User: The target is a thioesterase family protein from Geomonas sp.: LSVADMHNAGIIFPVVSIHINYRAPARLDDLLEVETTIVEVRNSAFVAGQRVIRKEDGKLLVEAKVTLACVGEGMKARRLPPELKDLLTSELPTTW
The starting antibody Fv, numbered sequentially along each chain: VH: EVQLQESGPSLVKPSQTLSLTCSVTGDPNTRKEMSWIRKFPGNKLEYMGYIDYNGDTDYHPSLKSRISITRDTSKNQYYLQLNSVTTEDTATYYCARTSGDYWGQGTSVTVSS VL: DIVLTQSPATLSVTPGDSVSLSCRASQSVEFPLHWYQQKSHESPRLLIKYASTLESGIPSRFSGSGSGTDFTLSINSVETEDFGMYFCQQLYDPPYTFGGGTKLEIK

The predicted pose of the binder on its target:
Amino acid sequence: LSVADMHNAGIIFPVVSIHINYRAPARLDDLLEVETTIVEVRNSAFVAGQRVIRKEDGKLLVEAKVTLACVGEGMKARRLPPELKDLLTSELPTTW
Amino acid sequence: EVQLQESGPSLVKPSQTLSLTCSVTGDPNTRKEMSWIRKFPGNKLEYMGYIDYNGDTDYHPSLKSRISITRDTSKNQYYLQLNSVTTEDTATYYCARTSGDYWGQGTSVTVSS
Amino acid sequence: DIVLTQSPATLSVTPGDSVSLSCRASQSVEFPLHWYQQKSHESPRLLIKYASTLESGIPSRFSGSGSGTDFTLSINSVETEDFGMYFCQQLYDPPYTFGGGTKLEIK
């Protein structure tokens, strides 16, 4: 199950909310690394955590939680297909 | 390799509670959404419900008053409890990943006096 | 509940024939419609997921098509190992209901 397969089937994932903290400014010509993790999986949405880090010194510049909704025909919310739900939950950090 | 195996009694008396266990081996991810399905005499499949990674459940409305699906993630086991059974609950019971890629071999349950 | 109606109930064919099995939904299920094969004394085996995606390890003579309410499983050149029951399942909205099945049998 790929993004292209879901897109061809008419499923898209609009961002519906962002909670963002600006920790430090980036400077011209900084090399930046974006880390993306899955933080939460719901029936019709999931939450990604994103961190923007300056490669030179490892400094955290931005961190955010981004909620993406699963949307199908007619721009209506729909449930995550079970296979995708399982894939996303497999990316959750372990609490063990 | 992922394997699912149902276990439990093969005979249950009417009005009693049917209790089944699904044991999962070979799957390091204990957070998969799991479903229970049953097959009646006459080759009709009925979806019973699921339990997701959070422990949240969704049950077929016709069973909601007497079904319970639970789990023990430390044992990678899933449980079906069906209360107040009648002969109409006679079926082969399966556990399966909700995505449908892995099924247990099924366990035959007869409800009879 | 979304009702899935499979037809025909029984389909008798000779090996080598090509066949199509129908699954119709009482309302649109978009595309999460899966097809399963179940032989005597075995558990269901996933053949096609999401209406048209062939599951890994399934022979290419199996294919699926359709969306919305009308779905088809096609078997090109039936082999003796293909005889058994075929079920569709919708995974659009819980309860994730199954169709009544089509029996594929040797003529």

Model: All structures and binding effects here are computed, not measured.

User: L:Leu91, in CDR-L3, rests against the target's Pro82. Good or bad for predicted binding: L:L91Y?

Model: Bad. The model cannot place this variant reliably. Tyrosine may be too bulky for the space beside Pro82.

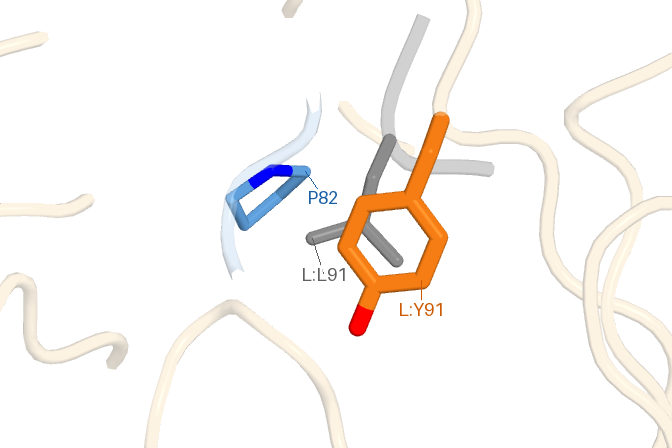
L:L91Y beside Pro82, with the old side chain gray, the new one orange and target residues blue. The close-ups each come from a single predicted structure, whose polar contacts are dashed; a bond that most other predictions lack is treated as absent in the text.

User: In CDR-H1, H:Lys32 touches the target's Asp86, while H:Glu33 forms a salt bridge with Lys85 and a backbone hydrogen bond to Asp86. How does H:K32R with H:E33K look?

Model: Very poor; predicted binding deteriorates sharply, and no dependable pose emerges. Placing a positive charge opposite Lys85 is the likelier problem, though neither substitution is isolated.

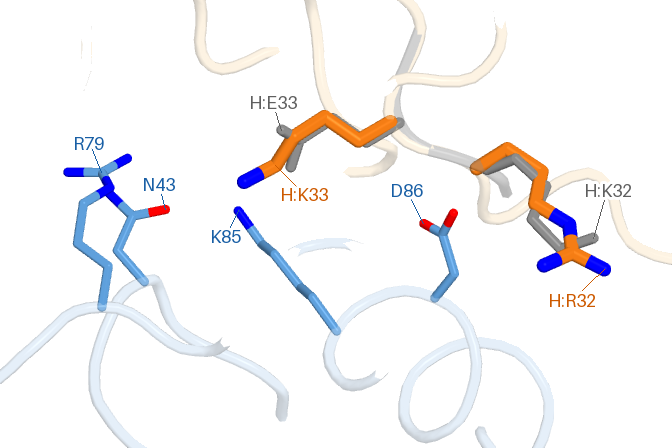
H:K32R and H:E33K overlaid on the parent's pose, near the target's Arg79, Lys85 and Asp86.

User: L:Tyr50, in CDR-L2, contacts the target's Leu1, Pro81 and Glu83, and hydrogen bonds to Glu83's side chain and backbone. What is the expected outcome of L:Y50K?

Model: Probably greatly diminished binding, with an uncertain pose. Lysine could pair with Glu83, but that apparently cannot replace a broad ring against this partly nonpolar patch.

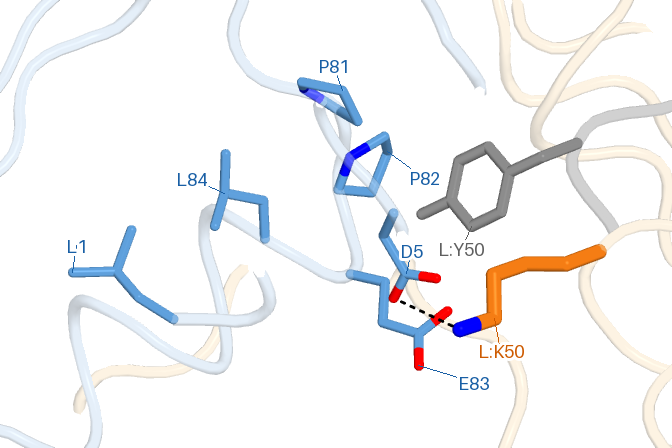
L:Y50K with the target's Leu1, Pro81 and Glu83.

User: L:Pro32, in CDR-L1, only grazes the target's Arg78. Is binding diminished in the L:P32F variant?

Model: Yes, it is predicted to weaken. The ring reaches Ile11 and Pro81, and L:Tyr92 gains a backbone hydrogen bond to Arg78, but H:Arg31 stops packing against Leu92. The added bulk may shift the binder unfavorably.

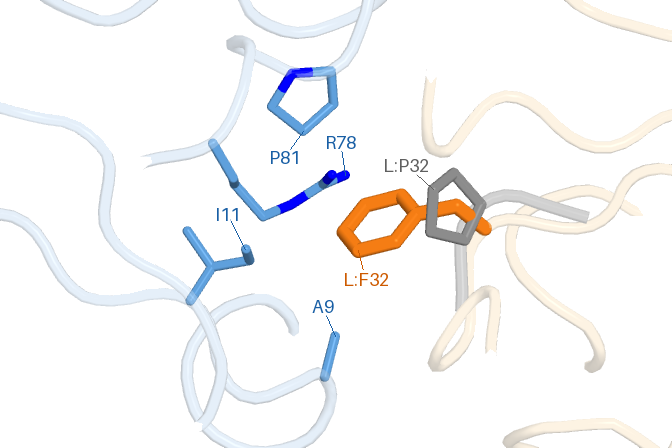
L:P32F among the target's Ile11, Arg78 and Pro81.

User: H:Arg31, in CDR-H1, lies against the target's Leu92 and hydrogen bonds to the backbone of Leu92 and Pro93. Is H:R31I good or bad?

Model: Very bad in the prediction, which finds no convincing pose. Short, branched isoleucine has no side-chain donor for backbone carbonyls, which may explain the loss.

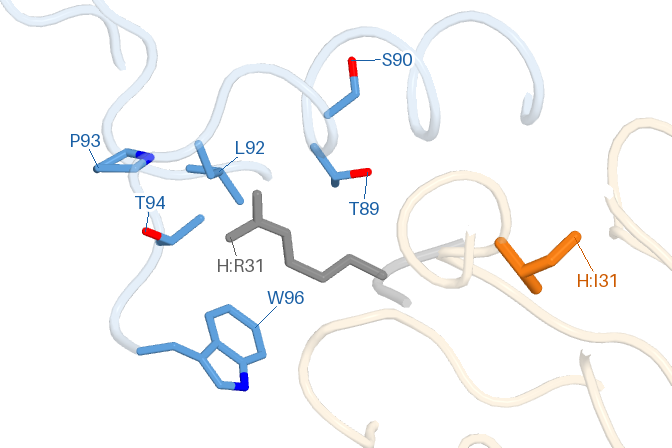
H:R31I overlaid on the parent's pose, near the target's Leu92 and Pro93.

User: Back to L:Tyr50, with its packing and its hydrogen bonds to the target's Glu83. How does L:Y50F look?

Model: Promising: predicted binding improves, and this becomes the parent. Phenylalanine keeps the packing on Pro81 and Glu83 without the hydrogen bonds, and L:Tyr96 now meets Pro82. The ring seems to be what matters, and the hydroxyl may not repay the cost of shedding water.

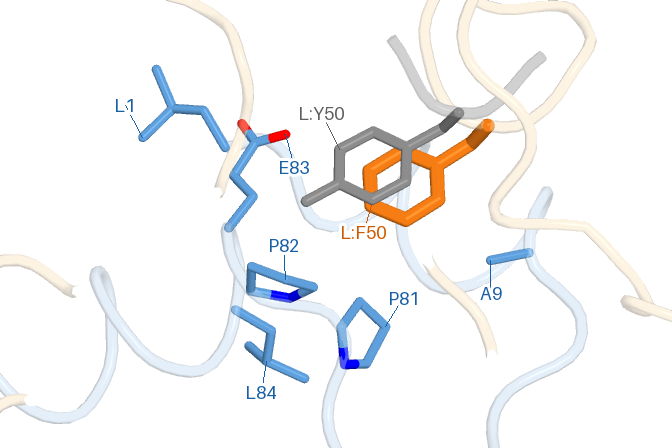
L:Y50F beside the target's Pro81, Pro82 and Glu83.

User: H:Arg31 now only brushes the target's Thr89 and Leu92. L:Glu30, in CDR-L1, forms a salt bridge with Arg78 and touches Glu73, hydrogen bonding to its backbone despite their like charges. What is expected of H:R31K with L:E30Y?

Model: Probably much weaker binding, and the pose is unreliable. Removing the charge that pairs with Arg78 is a plausible cause, but this step cannot separate the substitutions.

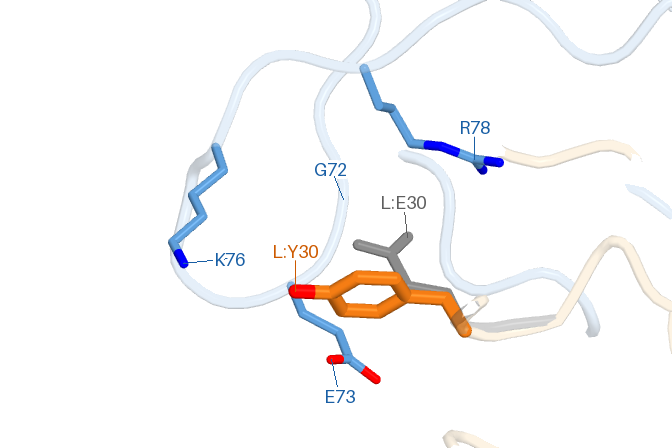
L:E30Y overlaid on the parent's pose, near the target's Glu73 and Arg78.

User: Is binding diminished when that lightly engaged arginine alone changes, in H:R31K?

Model: No, it is predicted to stay about level, so the parent stands. Lysine touches the target's Thr89, Thr94 and Trp96 and hydrogen bonds to the Leu92 and Pro93 backbone, while L:Pro32 loses Arg78. Either long, positive side chain seems acceptable, which points to L:E30Y in the previous step.

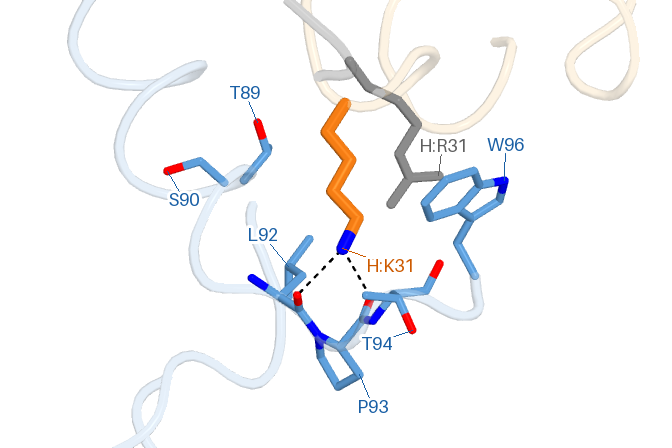
H:R31K with the target's Thr89, Leu92, Pro93 and Trp96.

User: In the parent, L:Pro32 rests against the target's Arg78, and H:Arg31 still makes little contact. Good or bad: H:R31K with L:P32D?

Model: Good, by the prediction, and both carry forward. L:Asp32 forms a salt bridge with Arg78, H:Lys31 touches Thr89, and L:Ser28 hydrogen bonds to Glu73, although L:Phe50 loses Glu83. Since H:R31K alone is neutral, the gain likely comes from giving Arg78 a second acidic partner.

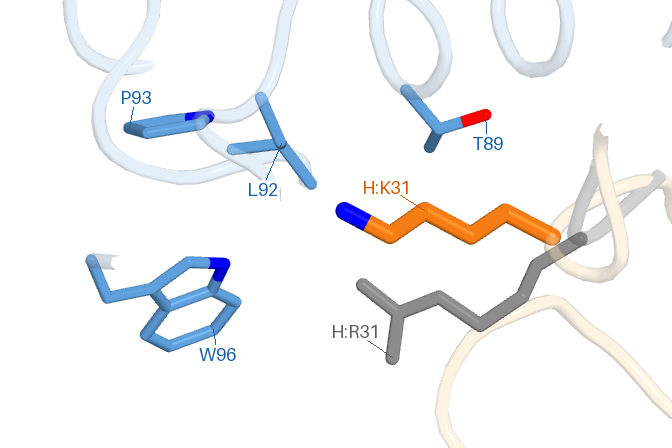
H:R31K near the target's Thr89, Leu92 and Trp96.

User: L:Glu30 contacts the target's Gly72, Glu73 and Arg78, and its neighbor L:Phe31 touches Ala9. How does L:E30Y with L:F31I look?

Model: Poor; modelled binding deteriorates. Isoleucine keeps Ala9 and L:Thr53 gains a hydrogen bond to Asp5, but tyrosine merely leans on Glu73. The lost salt bridge to Arg78 is again the suspect.

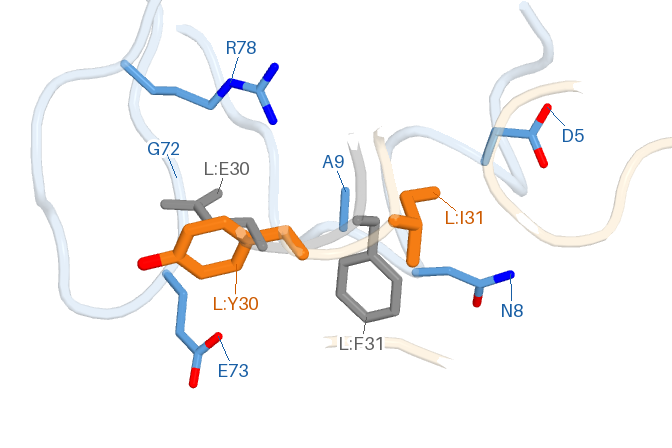
L:E30Y and L:F31I with the target's Ala9, Glu73 and Arg78.

User: In CDR-L3, L:Asp93 skims the target's Arg79 and L:Tyr96 sits against Pro82. What is the expected outcome of L:D93S with L:Y96T?

Model: Probably a large drop in binding. Neither new residue holds a lasting contact, and Arg79 trades its bond with H:Tyr50 for a salt bridge with H:Glu33. Uncovering Pro82 and removing an acid near Arg79 could both contribute.

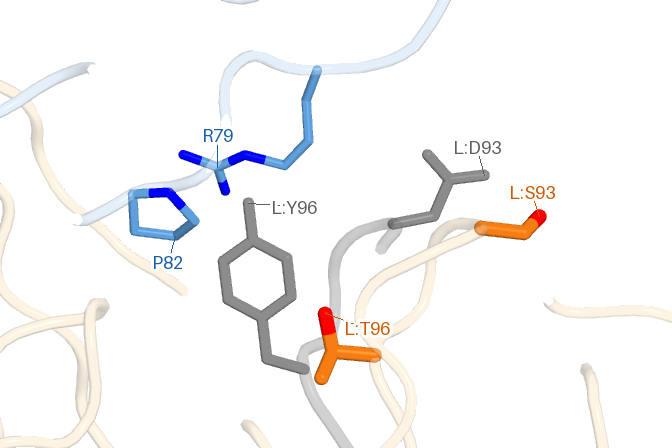
L:D93S and L:Y96T near the target's Arg79 and Pro82.

User: H:Met34, in CDR-H1, has no stable contact with the target, while L:Phe31 touches its Ala9. Is binding diminished with H:M34W and L:F31I?

Model: No; predicted binding is enhanced, making this the parent. Isoleucine keeps Ala9, and tryptophan also stays off the target. However, H:Asn29 gains packing on Thr94 and a hydrogen bond to the Leu92 backbone, and H:Lys31 bonds to the Thr95 backbone. Tryptophan may reshape CDR-H1 from within, though neither substitution is tested alone.

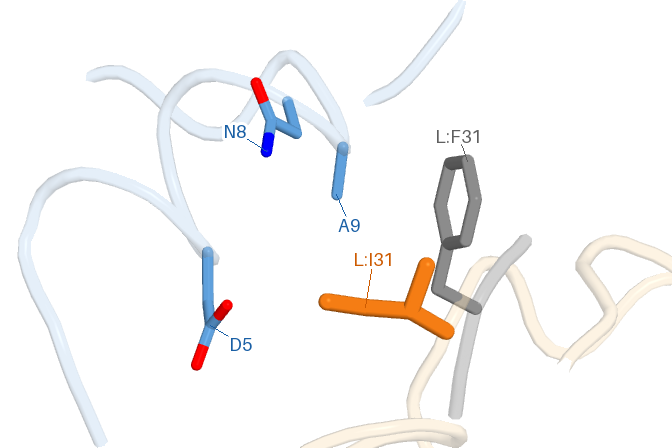
L:F31I beside the target's Asp5, Asn8 and Ala9.

User: H:Thr98, in CDR-H3, touches the target's Pro82, and L:Ile31 touches Ala9. Good or bad: H:T98S with L:I31Y?

Model: Neither; predicted binding hardly moves, and the parent stays. Serine keeps Pro82, while tyrosine covers Ala9 and adds Gly10. Both positions appear to tolerate these changes in size.

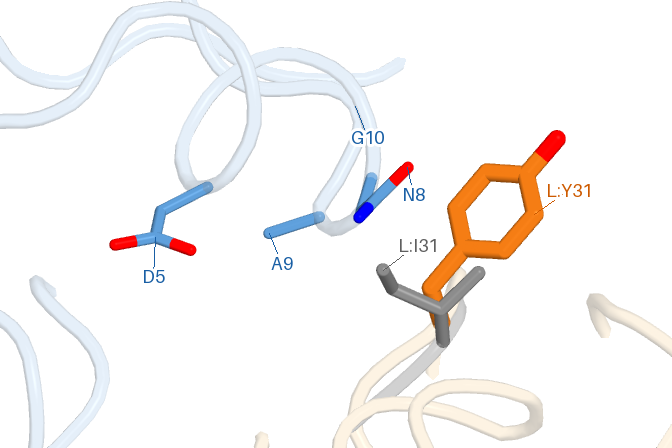
L:I31Y near the target's Ala9 and Gly10.

User: With H:Thr98 on the target's Pro82 and L:Tyr92 of CDR-L3 against Arg78, how does H:T98L with L:Y92F look?

Model: Very poor; computed binding falls steeply. Both contacts survive, but L:Tyr96 loses Pro82, H:Asn29 loses Leu92 and Thr94, and H:Glu33 sits close to the like-charged Asp86. Leucine may crowd Pro82 where threonine and serine fit, although L:Y92F could share the blame.

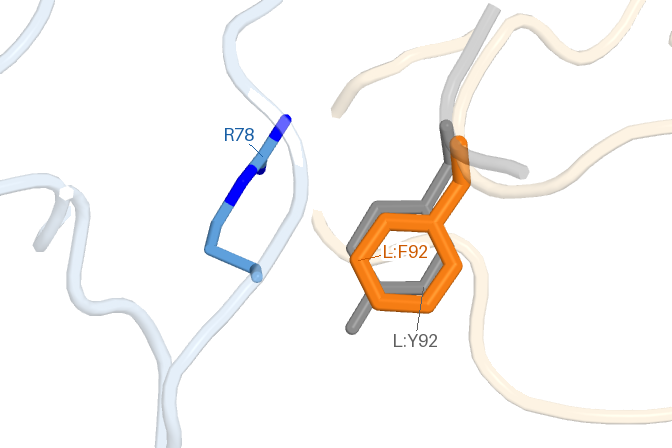
L:Y92F beside the target's Arg78.

User: H:Arg97, in CDR-H3, is marginally in touch with the target's Asp86, and L:Tyr96 meets Pro82. What is expected of H:R97K with L:Y96P?

Model: Probably far weaker binding. Lysine reaches Asp86, but proline leaves Pro82, and CDR-H1 loses contacts with Leu92, Thr94 and Thr95. Removing the ring again is a likely factor, though the lysine's share is unknown.

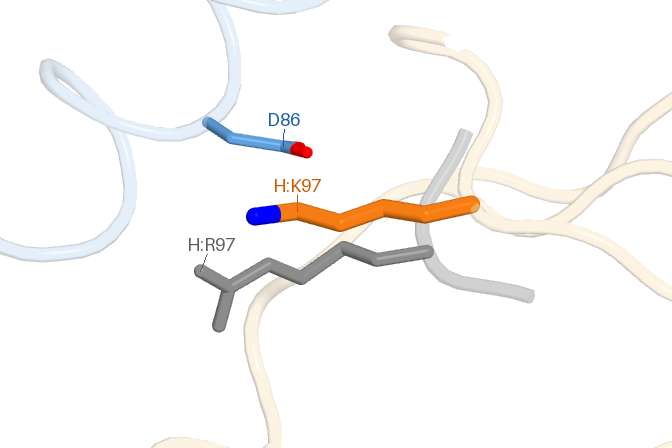
H:R97K beside the target's Asp86.

User: L:Tyr92 lies against the target's Arg78 and L:Tyr96 against Pro82. Is binding diminished with L:Y92F and L:Y96L?

Model: Yes, in the prediction. Phenylalanine keeps Arg78 and H:Asp52 gains a salt bridge with Lys85, but leucine makes no consistent contact. Every replacement of L:Tyr96 loses Pro82, suggesting that its reach matters, though each comes with another substitution.

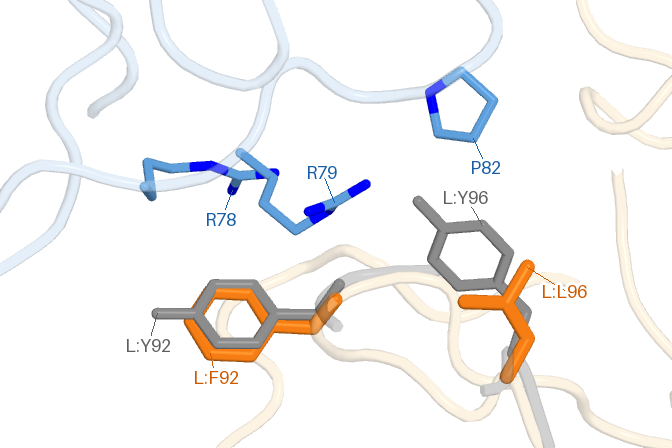
L:Y92F and L:Y96L near the target's Arg78, Arg79 and Pro82.

User: Which design comes out best, and what does this target want?

Model: The best carries H:R31K, H:M34W, L:F31I, L:P32D and L:Y50F. It is predicted to bind far better than the start, with a confidently modelled interface.

Its sequence: VH: EVQLQESGPSLVKPSQTLSLTCSVTGDPNTKKEWSWIRKFPGNKLEYMGYIDYNGDTDYHPSLKSRISITRDTSKNQYYLQLNSVTTEDTATYYCARTSGDYWGQGTSVTVSS VL: DIVLTQSPATLSVTPGDSVSLSCRASQSVEIDLHWYQQKSHESPRLLIKFASTLESGIPSRFSGSGSGTDFTLSINSVETEDFGMYFCQQLYDPPYTFGGGTKLEIK

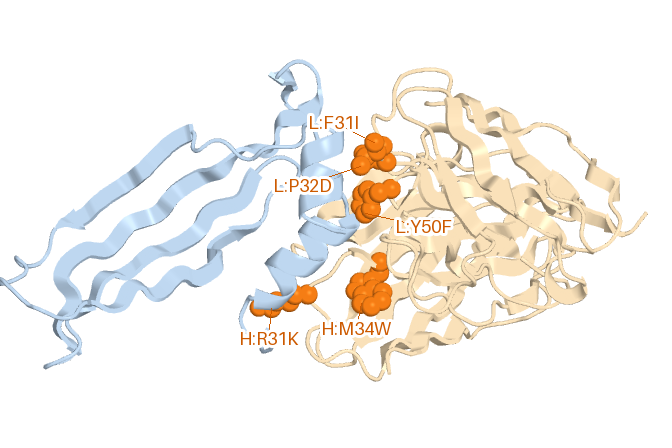
The whole final complex, with the target pale blue, the binder pale orange and the changed side chains as orange spheres.

The predictions favor acids facing the target's basic residues: L:Glu30 and L:Asp32 at Arg78, and H:Glu33 at Lys85. The start of the target helix around Pro82 suits close-fitting packing, from a plain aromatic ring at L:50, leucine at L:91, tyrosine at L:96 and a small residue at H:98.

The target's tail, from Thr89 to Trp96, offers backbone hydrogen bonds to H:Asn29 and to a long, positive side chain at H:31, perhaps helped by tryptophan at H:34. Over Ala9, L:31 appears to accept either an aliphatic or an aromatic residue.

The predictions disfavor bulky rings at L:32 and L:91, lysine at L:50 and isoleucine at H:31. Less certainly, since the evidence comes from paired substitutions, they also argue against removing the acids at L:30 and H:33, shrinking L:Tyr96 or enlarging H:Thr98.